A lone phenylalanine, the only aromatic residue in the site, sits among aliphatic and charged side chains on the helical surface of the target, a hemerythrin-like domain-containing protein. The binder is a 92-residue minibinder, and every mutated position below belongs to it.

Target sequence: MYGIEILVDEHKNIVEFCKSMKSMCCSIIEGEDADANLVRECVSFGKTYADHLHHGKEEKILFKIMLEKLGPVADKLIRNGMLVEHDLGRLHMNELLEAADRYEKDPSTANKLDIITNASGYATLLNRHIGKEDEVVYTFAERALSAEDKERVDVETKEFDNDPENKANVAKYLEWFEGFRRKYPAR

Starting binder: DVDSSLKAKAMKLYKAIIDASEAVGTPPSKLAKSLLKMYIEEGDDDPQDWLDLLRYMYNLIKGEGPSPGNDRILDLINQAIDVQKEIKRLRQ

A model of the two together, with the target as the first chain:
Amino acid sequence: MYGIEILVDEHKNIVEFCKSMKSMCCSIIEGEDADANLVRECVSFGKTYADHLHHGKEEKILFKIMLEKLGPVADKLIRNGMLVEHDLGRLHMNELLEAADRYEKDPSTANKLDIITNASGYATLLNRHIGKEDEVVYTFAERALSAEDKERVDVETKEFDNDPENKANVAKYLEWFEGFRRKYPAR
Amino acid sequence: DVDSSLKAKAMKLYKAIIDASEAVGTPPSKLAKSLLKMYIEEGDDDPQDWLDLLRYMYNLIKGEGPSPGNDRILDLINQAIDVQKEIKRLRQ
Repeated sequence: MYGIEILVDEHKNIVEFCKSMKSMCCSIIEGEDADANLVRECVSFGKTYADHLHHGKEEKILFKIMLEKLGPVADKLIRNGMLVEHDLGRLHMNELLEAADRYEKDPSTANKLDIITNASGYATLLNRHIGKEDEVVYTFAERALSAEDKERVDVETKEFDNDPENKANVAKYLEWFEGFRRKYPAR
Repeated sequence: DVDSSLKAKAMKLYKAIIDASEAVGTPPSKLAKSLLKMYIEEGDDDPQDWLDLLRYMYNLIKGEGPSPGNDRILDLINQAIDVQKEIKRLRQ
């Protein structure tokens, strides 16, 4: 179904972003100064592309319809699994932003470690999370949703992506991401 | 104790279901395996959550029709349902 294909394509970008954040953390450990402005840009990508745009489609469309239609297994996977992991990702990005602000004012080893901990922690969390979505949650949705409910997901997802503000943000953040990936290629 | 022994029996059955589902290798058996692995990883201890999953998996595999591989998976699921029912009864 189209709605899942788009989400899977977005996962590919988020995985590559996470690899580049991990590479940035490796460079900091090897002696490069942490760049608070670059870290804030990573947070902005995480909060907009990965969260508002990507998790927004999941929470407002796909997962919402699954919770309405698919019974207690869906309820367990989403409420006790996926939504909790979305909140943990949000926590990492908020803490990463705060760590960047503290490091800019006081570039201590402890504040640098907080940048590394939250950037690398987000990357590890999101890679495992995406694996569960691709292998289990999306596969379950494809199998269990009716043709009518799949069409509803597809229509609402297309409407979401066709919103002019959302399209502009996708273009903006993918352009930023290409530069970030070139600076910190996956190791 | 009896509760720990039943949980160990359930885990052994879940591993057998994973192996039998891998051997069959159809889209429904792959989904059943993936759901089961996710529940195991989460460490859920509530028998009702396990019964909900096992009943879904049963219906998923049953819908594929009879075969030696599917019949083996269904038999293992039924044994796991019986174990979780006993755990639930003993905790009451």

All structures and outcomes here are computed predictions, untested by experiment.

## Design 1: position 64

Problem: The binder's E64, in helix 3, forms a salt bridge with target R143. True or false: E to Q at position 64 is predicted to cost some binding.

Solution: False; predicted binding is retained, and the start remains the running best. Q64 has no lasting contact with the target, which suggests that the bridge contributes little.

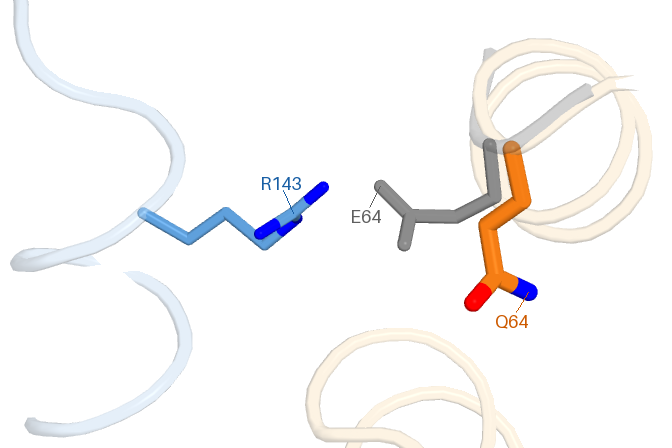
E to Q at position 64 beside target R143, with the old side chain gray, the new one orange and the target's residues blue. The close-ups each come from a single predicted structure, whose polar contacts are dashed; the discussion ignores those that don't recur across predictions.

## Design 2: position 41

Problem: In helix 2, E41 pairs with target K132. Weaker or stronger: the binder with E to K at position 41?

Solution: Neither, by prediction, so E41 stays. K41 loses the salt bridge, but the binder's E42 takes it up while approaching the like charge of target E85. That exchange may cushion the loss.

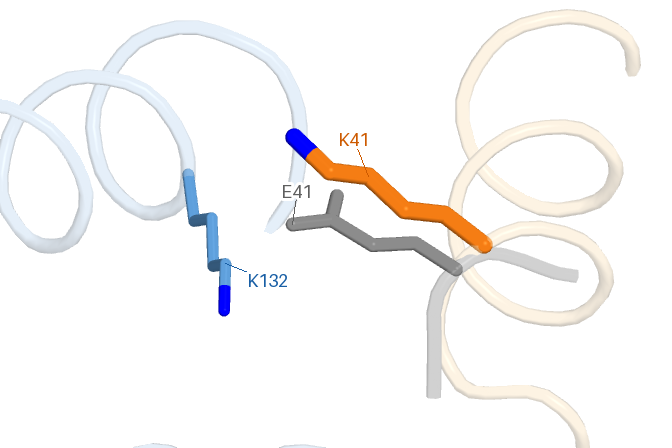
E to K at position 41, with target K132.

## Design 3: position 88

Problem: K88, in helix 4, makes no regular contact with the target. With K to R at position 88, is the design expected to bind more tightly than the running best?

Solution: No, predicted binding is essentially unchanged, and K88 stays. R88 keeps the charge and likewise does not engage the target.

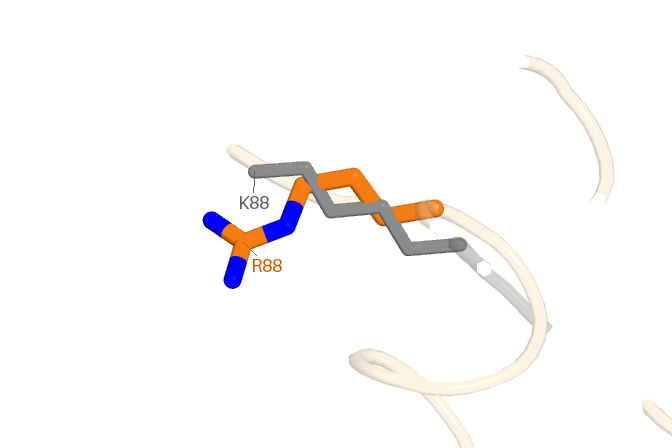
K to R at position 88, with no target residue near enough to draw.

## Design 4: position 39

Problem: Y39, in helix 2, rests against target K76. What does Y to D at position 39 do to affinity?

Solution: It lowers predicted affinity sharply and is dropped. The binder cannot be placed reliably, so its new contacts are unknown. The ring probably covers the lysine's hydrocarbon stem in a way that a short carboxylate cannot, despite its complementary charge.

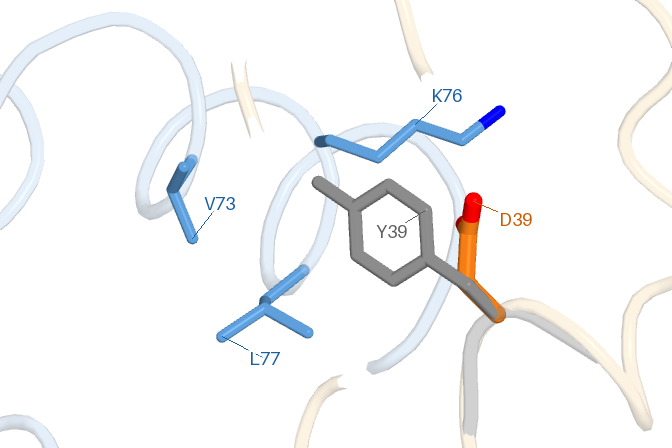
Y to D at position 39, laid onto the earlier design's pose, with target V73, K76 and L77.

## Design 5: position 31

Problem: L31, in helix 2, lies against target T139, F140 and R143. True or false: L to Y at position 31 is expected to weaken binding.

Solution: False; modelled binding holds level, and L31 stays. Y31 keeps those partners, adds target V136 and hydrogen-bonds to the backbone of V136 and F140, while binder S34 hydrogen-bonds to target E135. However, binder P28, L60 and E64 all lose target R143, so gains and losses may cancel.

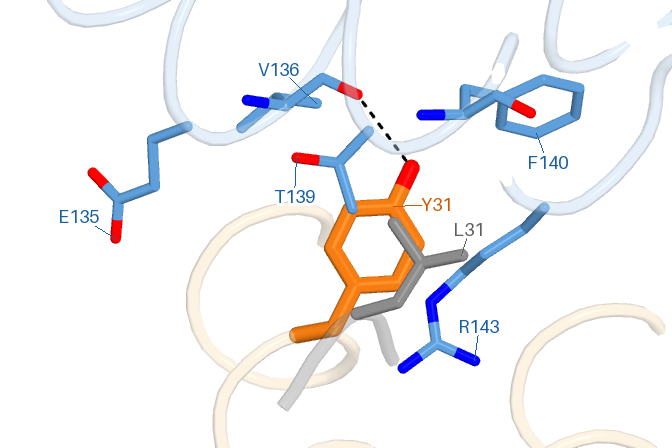
L to Y at position 31, with target E135, V136, T139, F140 and R143.

## Design 6: position 44

Problem: The loop residue D44 leans on target K76 and forms a salt bridge with it. Weaker or stronger: the binder with D to N at position 44?

Solution: Neither, as computed, and D44 stays. N44 hydrogen-bonds to the same lysine, so a neutral polar partner seems sufficient here.

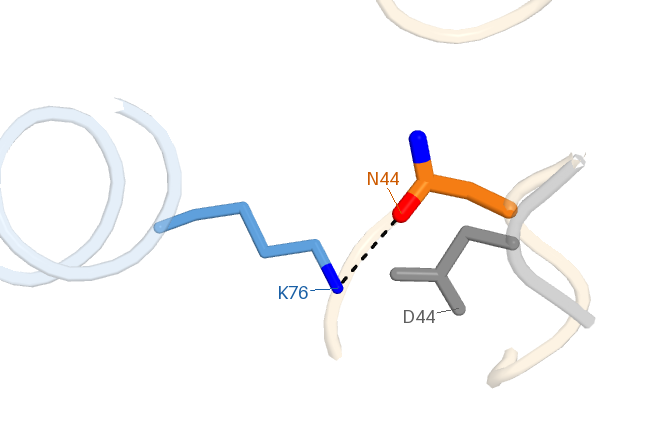
D to N at position 44, with target K76.

## Design 7: position 49

Problem: D49, in helix 3, also touches target K76 and pairs with its charge. Does the design with D to P at position 49 bind more tightly than the running best?

Solution: No; predicted binding is weaker, and the mutation is dropped. No dependable arrangement of the complex emerges. Proline removes the charge and lacks the backbone NH that helices use for hydrogen bonding, and either could be responsible.

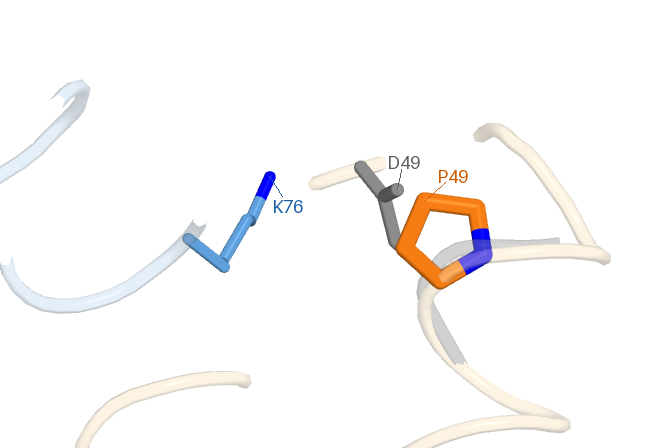
D to P at position 49, with target K76.

## Design 8: position 42

Problem: E42, in helix 2, only grazes target K76 and G81. What does E to I at position 42 do to affinity?

Solution: It raises predicted affinity greatly, and this design becomes the running best. I42 settles against target K76 and N80. Binder S34, L35 and M38 gain contact with target V136, F140 and V137 respectively, while binder P28 and E64 let go of target R143. A compact nonpolar side chain probably seats helix 2 better than the carboxylate does.

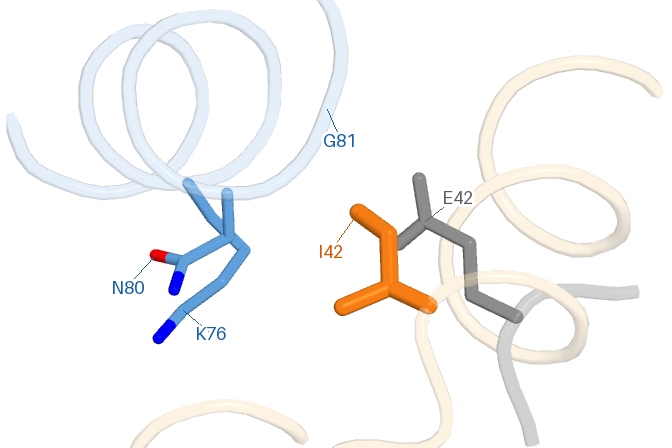
E to I at position 42, with target K76, N80 and G81.

## Design 9: position 42

Problem: I42 now sits against target K76 and N80. True or false: I to Y at position 42 would cost some predicted binding.

Solution: True, the design is predicted to bind less well, so I42 stays. Y42 meets target G81 instead of those residues. Its long, flat side chain seems a poorer match for the spot that isoleucine fills.

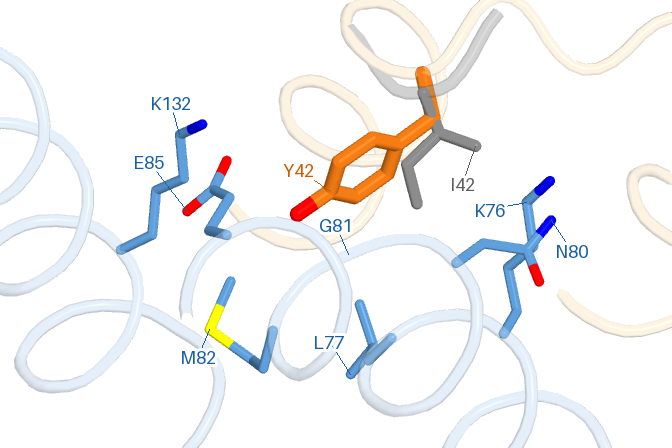
I to Y at position 42, with target residues including K76, N80 and G81.

## Design 10: position 60

Problem: L60, in helix 3, lies along target R143. Weaker or stronger: the binder with L to Y at position 60?

Solution: Much weaker, by prediction, so L60 stays. Y60 still touches the arginine and even adds a hydrogen bond to it. The contacts do not explain the loss.

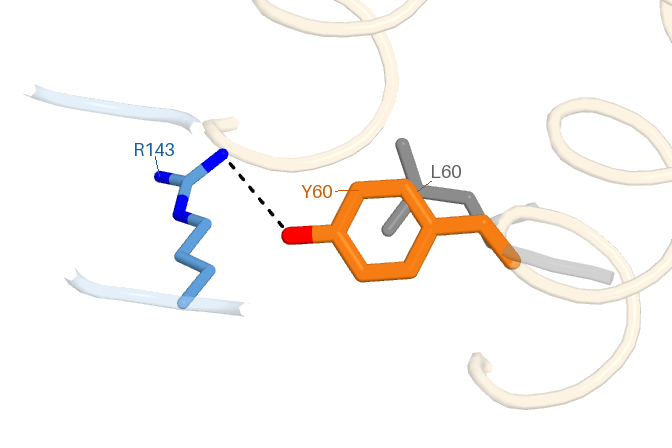
L to Y at position 60, with target R143.

## Design 11: position 35

Problem: L35, in helix 2, meets the target's nonpolar L77, V136 and F140. Does the design with L to M at position 35 bind more tightly than the running best?

Solution: Yes, it is predicted to, and M35 is carried forward with I42. M35 touches target V136 and F140 but not L77, and binder L31, S34 and M38 lose target F140, V136 and V137 respectively. The flexible, unbranched methionine may fit with less strain, but the contacts alone do not account for the gain.

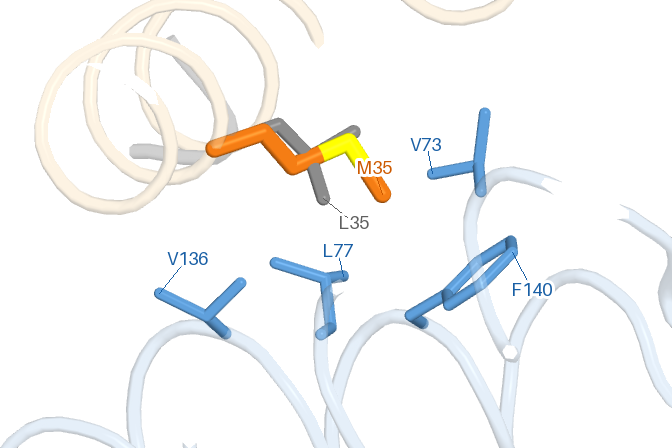
L to M at position 35, with target V73, L77, V136 and F140.

## Design 12: position 35

Problem: M35 rests on target V136 and F140. What does M to Y at position 35 do to affinity?

Solution: It lowers computed affinity greatly, and M35 stays. Y35 touches target L77, V136 and F140, and binder Y56 reaches target V73, but binder D44 and L60 lose their packing against target K76 and R143 respectively. A rigid ring with a polar tip may shift the binder on this nonpolar patch.

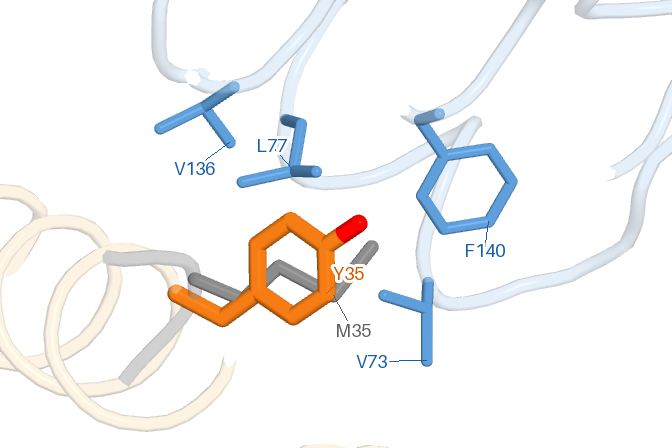
M to Y at position 35, with target V73, L77, V136 and F140.

## Design 13: position 34

Problem: S34, in helix 2, just brushes target E135 and V136. True or false: S to G at position 34 is expected to cost some binding.

Solution: False; predicted binding improves, and G34 joins I42 and M35 in the running best. G34 itself hardly meets target V136, but binder L31, M35 and M38 gain target F140, V73 and V137 respectively, while binder D44 loses its packing against target K76. Although glycine usually destabilizes helices, removing the side chain may let this one lie closer to the target.

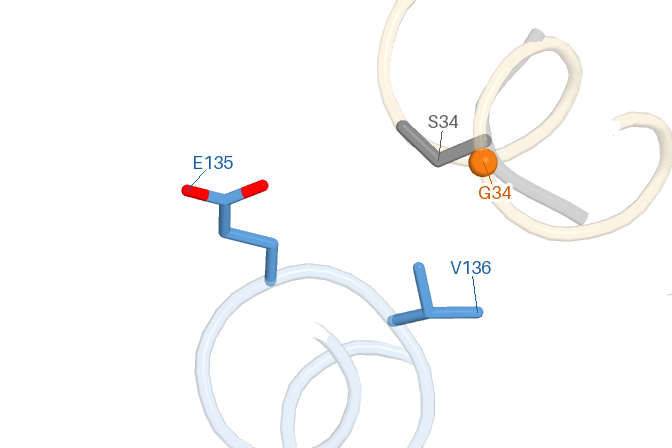
S to G at position 34, with target E135 and V136.

## Design 14: position 35

Problem: In the running best, M35 contacts target V73, L77, V136 and F140. Weaker or stronger: the binder with M to A at position 35?

Solution: Neither; predicted binding is about the same, and M35 stays. A35 only skims target L77 and V136, so the contacts leave this tolerance unexplained. Alanine's strong preference for helices might compensate next to the binder's G34.

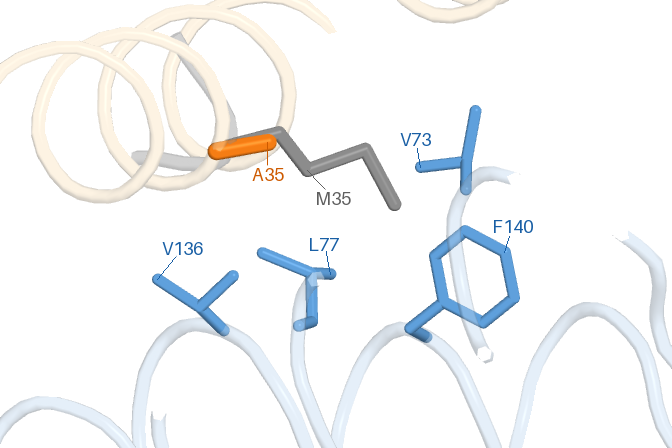
M to A at position 35, with target V73, L77, V136 and F140.

## Design 15: position 16

Problem: A16, in helix 1, has no persistent partner on the target. Does the design with A to E at position 16 bind more tightly than the running best?

Solution: No, modelled binding is essentially unchanged, and A16 stays. E16 finds no partner either, so its charge probably lies outside the interface.

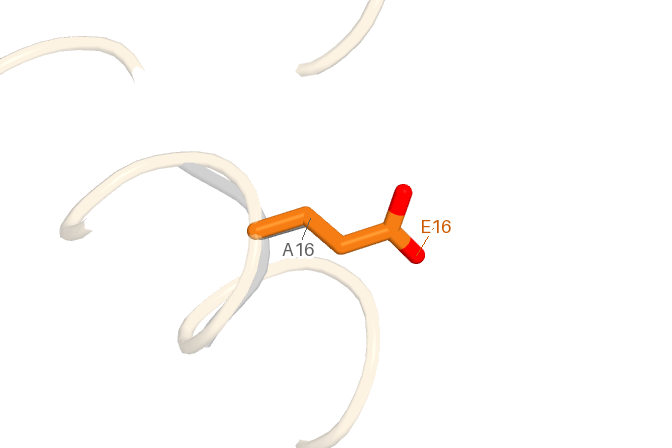
A to E at position 16, with no target residue near enough to draw.

## Design 16: position 35

Problem: M35 lies among target V73, L77, V136 and F140. What does M to W at position 35 do to affinity?

Solution: It lowers predicted affinity, and M35 stays. W35 keeps target L77 and F140 but loses V73 and V136, while binder Y39 and Y56 pick up target V73. As with tyrosine, a bulky ring seems to fit this patch poorly.

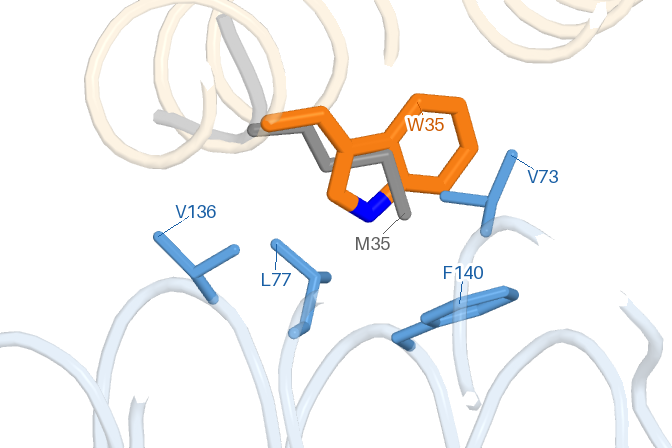
M to W at position 35, with target V73, L77, V136 and F140.

## What the target wants

The best design overall combines S to G at position 34, L to M at position 35 and E to I at position 42. It is predicted to bind far better than the start, and its interface is modelled with confidence.

Final binder: DVDSSLKAKAMKLYKAIIDASEAVGTPPSKLAKGMLKMYIEIGDDDPQDWLDLLRYMYNLIKGEGPSPGNDRILDLINQAIDVQKEIKRLRQ

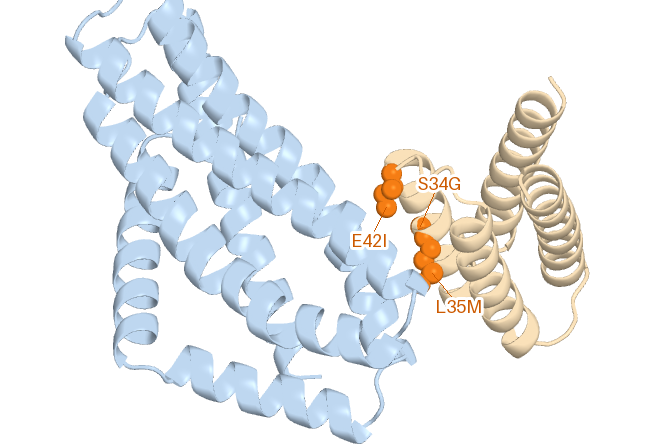
The final complex, with the target pale blue, the binder pale orange and the side chains that differ from the start as orange spheres.

The predictions favor a nonpolar face on helix 2, where binder L31, M35 and M38 cover the target's patch of V73, L77, V136, V137 and F140. They prefer glycine to serine at position 34, and a compact hydrophobe at position 42, where isoleucine beats both glutamate and tyrosine. At position 35, methionine beats leucine, and alanine does about as well as methionine once G34 is present.

Around that core, binder Y39, I42, D44 and D49 surround target K76 with packing and negative charge, though a neutral amide serves at position 44. Binder E41 pairs with target R128 and K132 despite the nearby target E85. From helix 3, binder D52, Y56 and L60 rest on target P72, F140 and R143 respectively. In the starting design, the salt bridges from positions 41 and 64 each appear dispensable.

The predictions disfavor large aromatic rings at positions 35, 42 and 60, aspartate in place of the ring at 39, and proline at 49. On the whole, they appear to reward a close nonpolar fit more than added bulk or extra hydrogen bonds.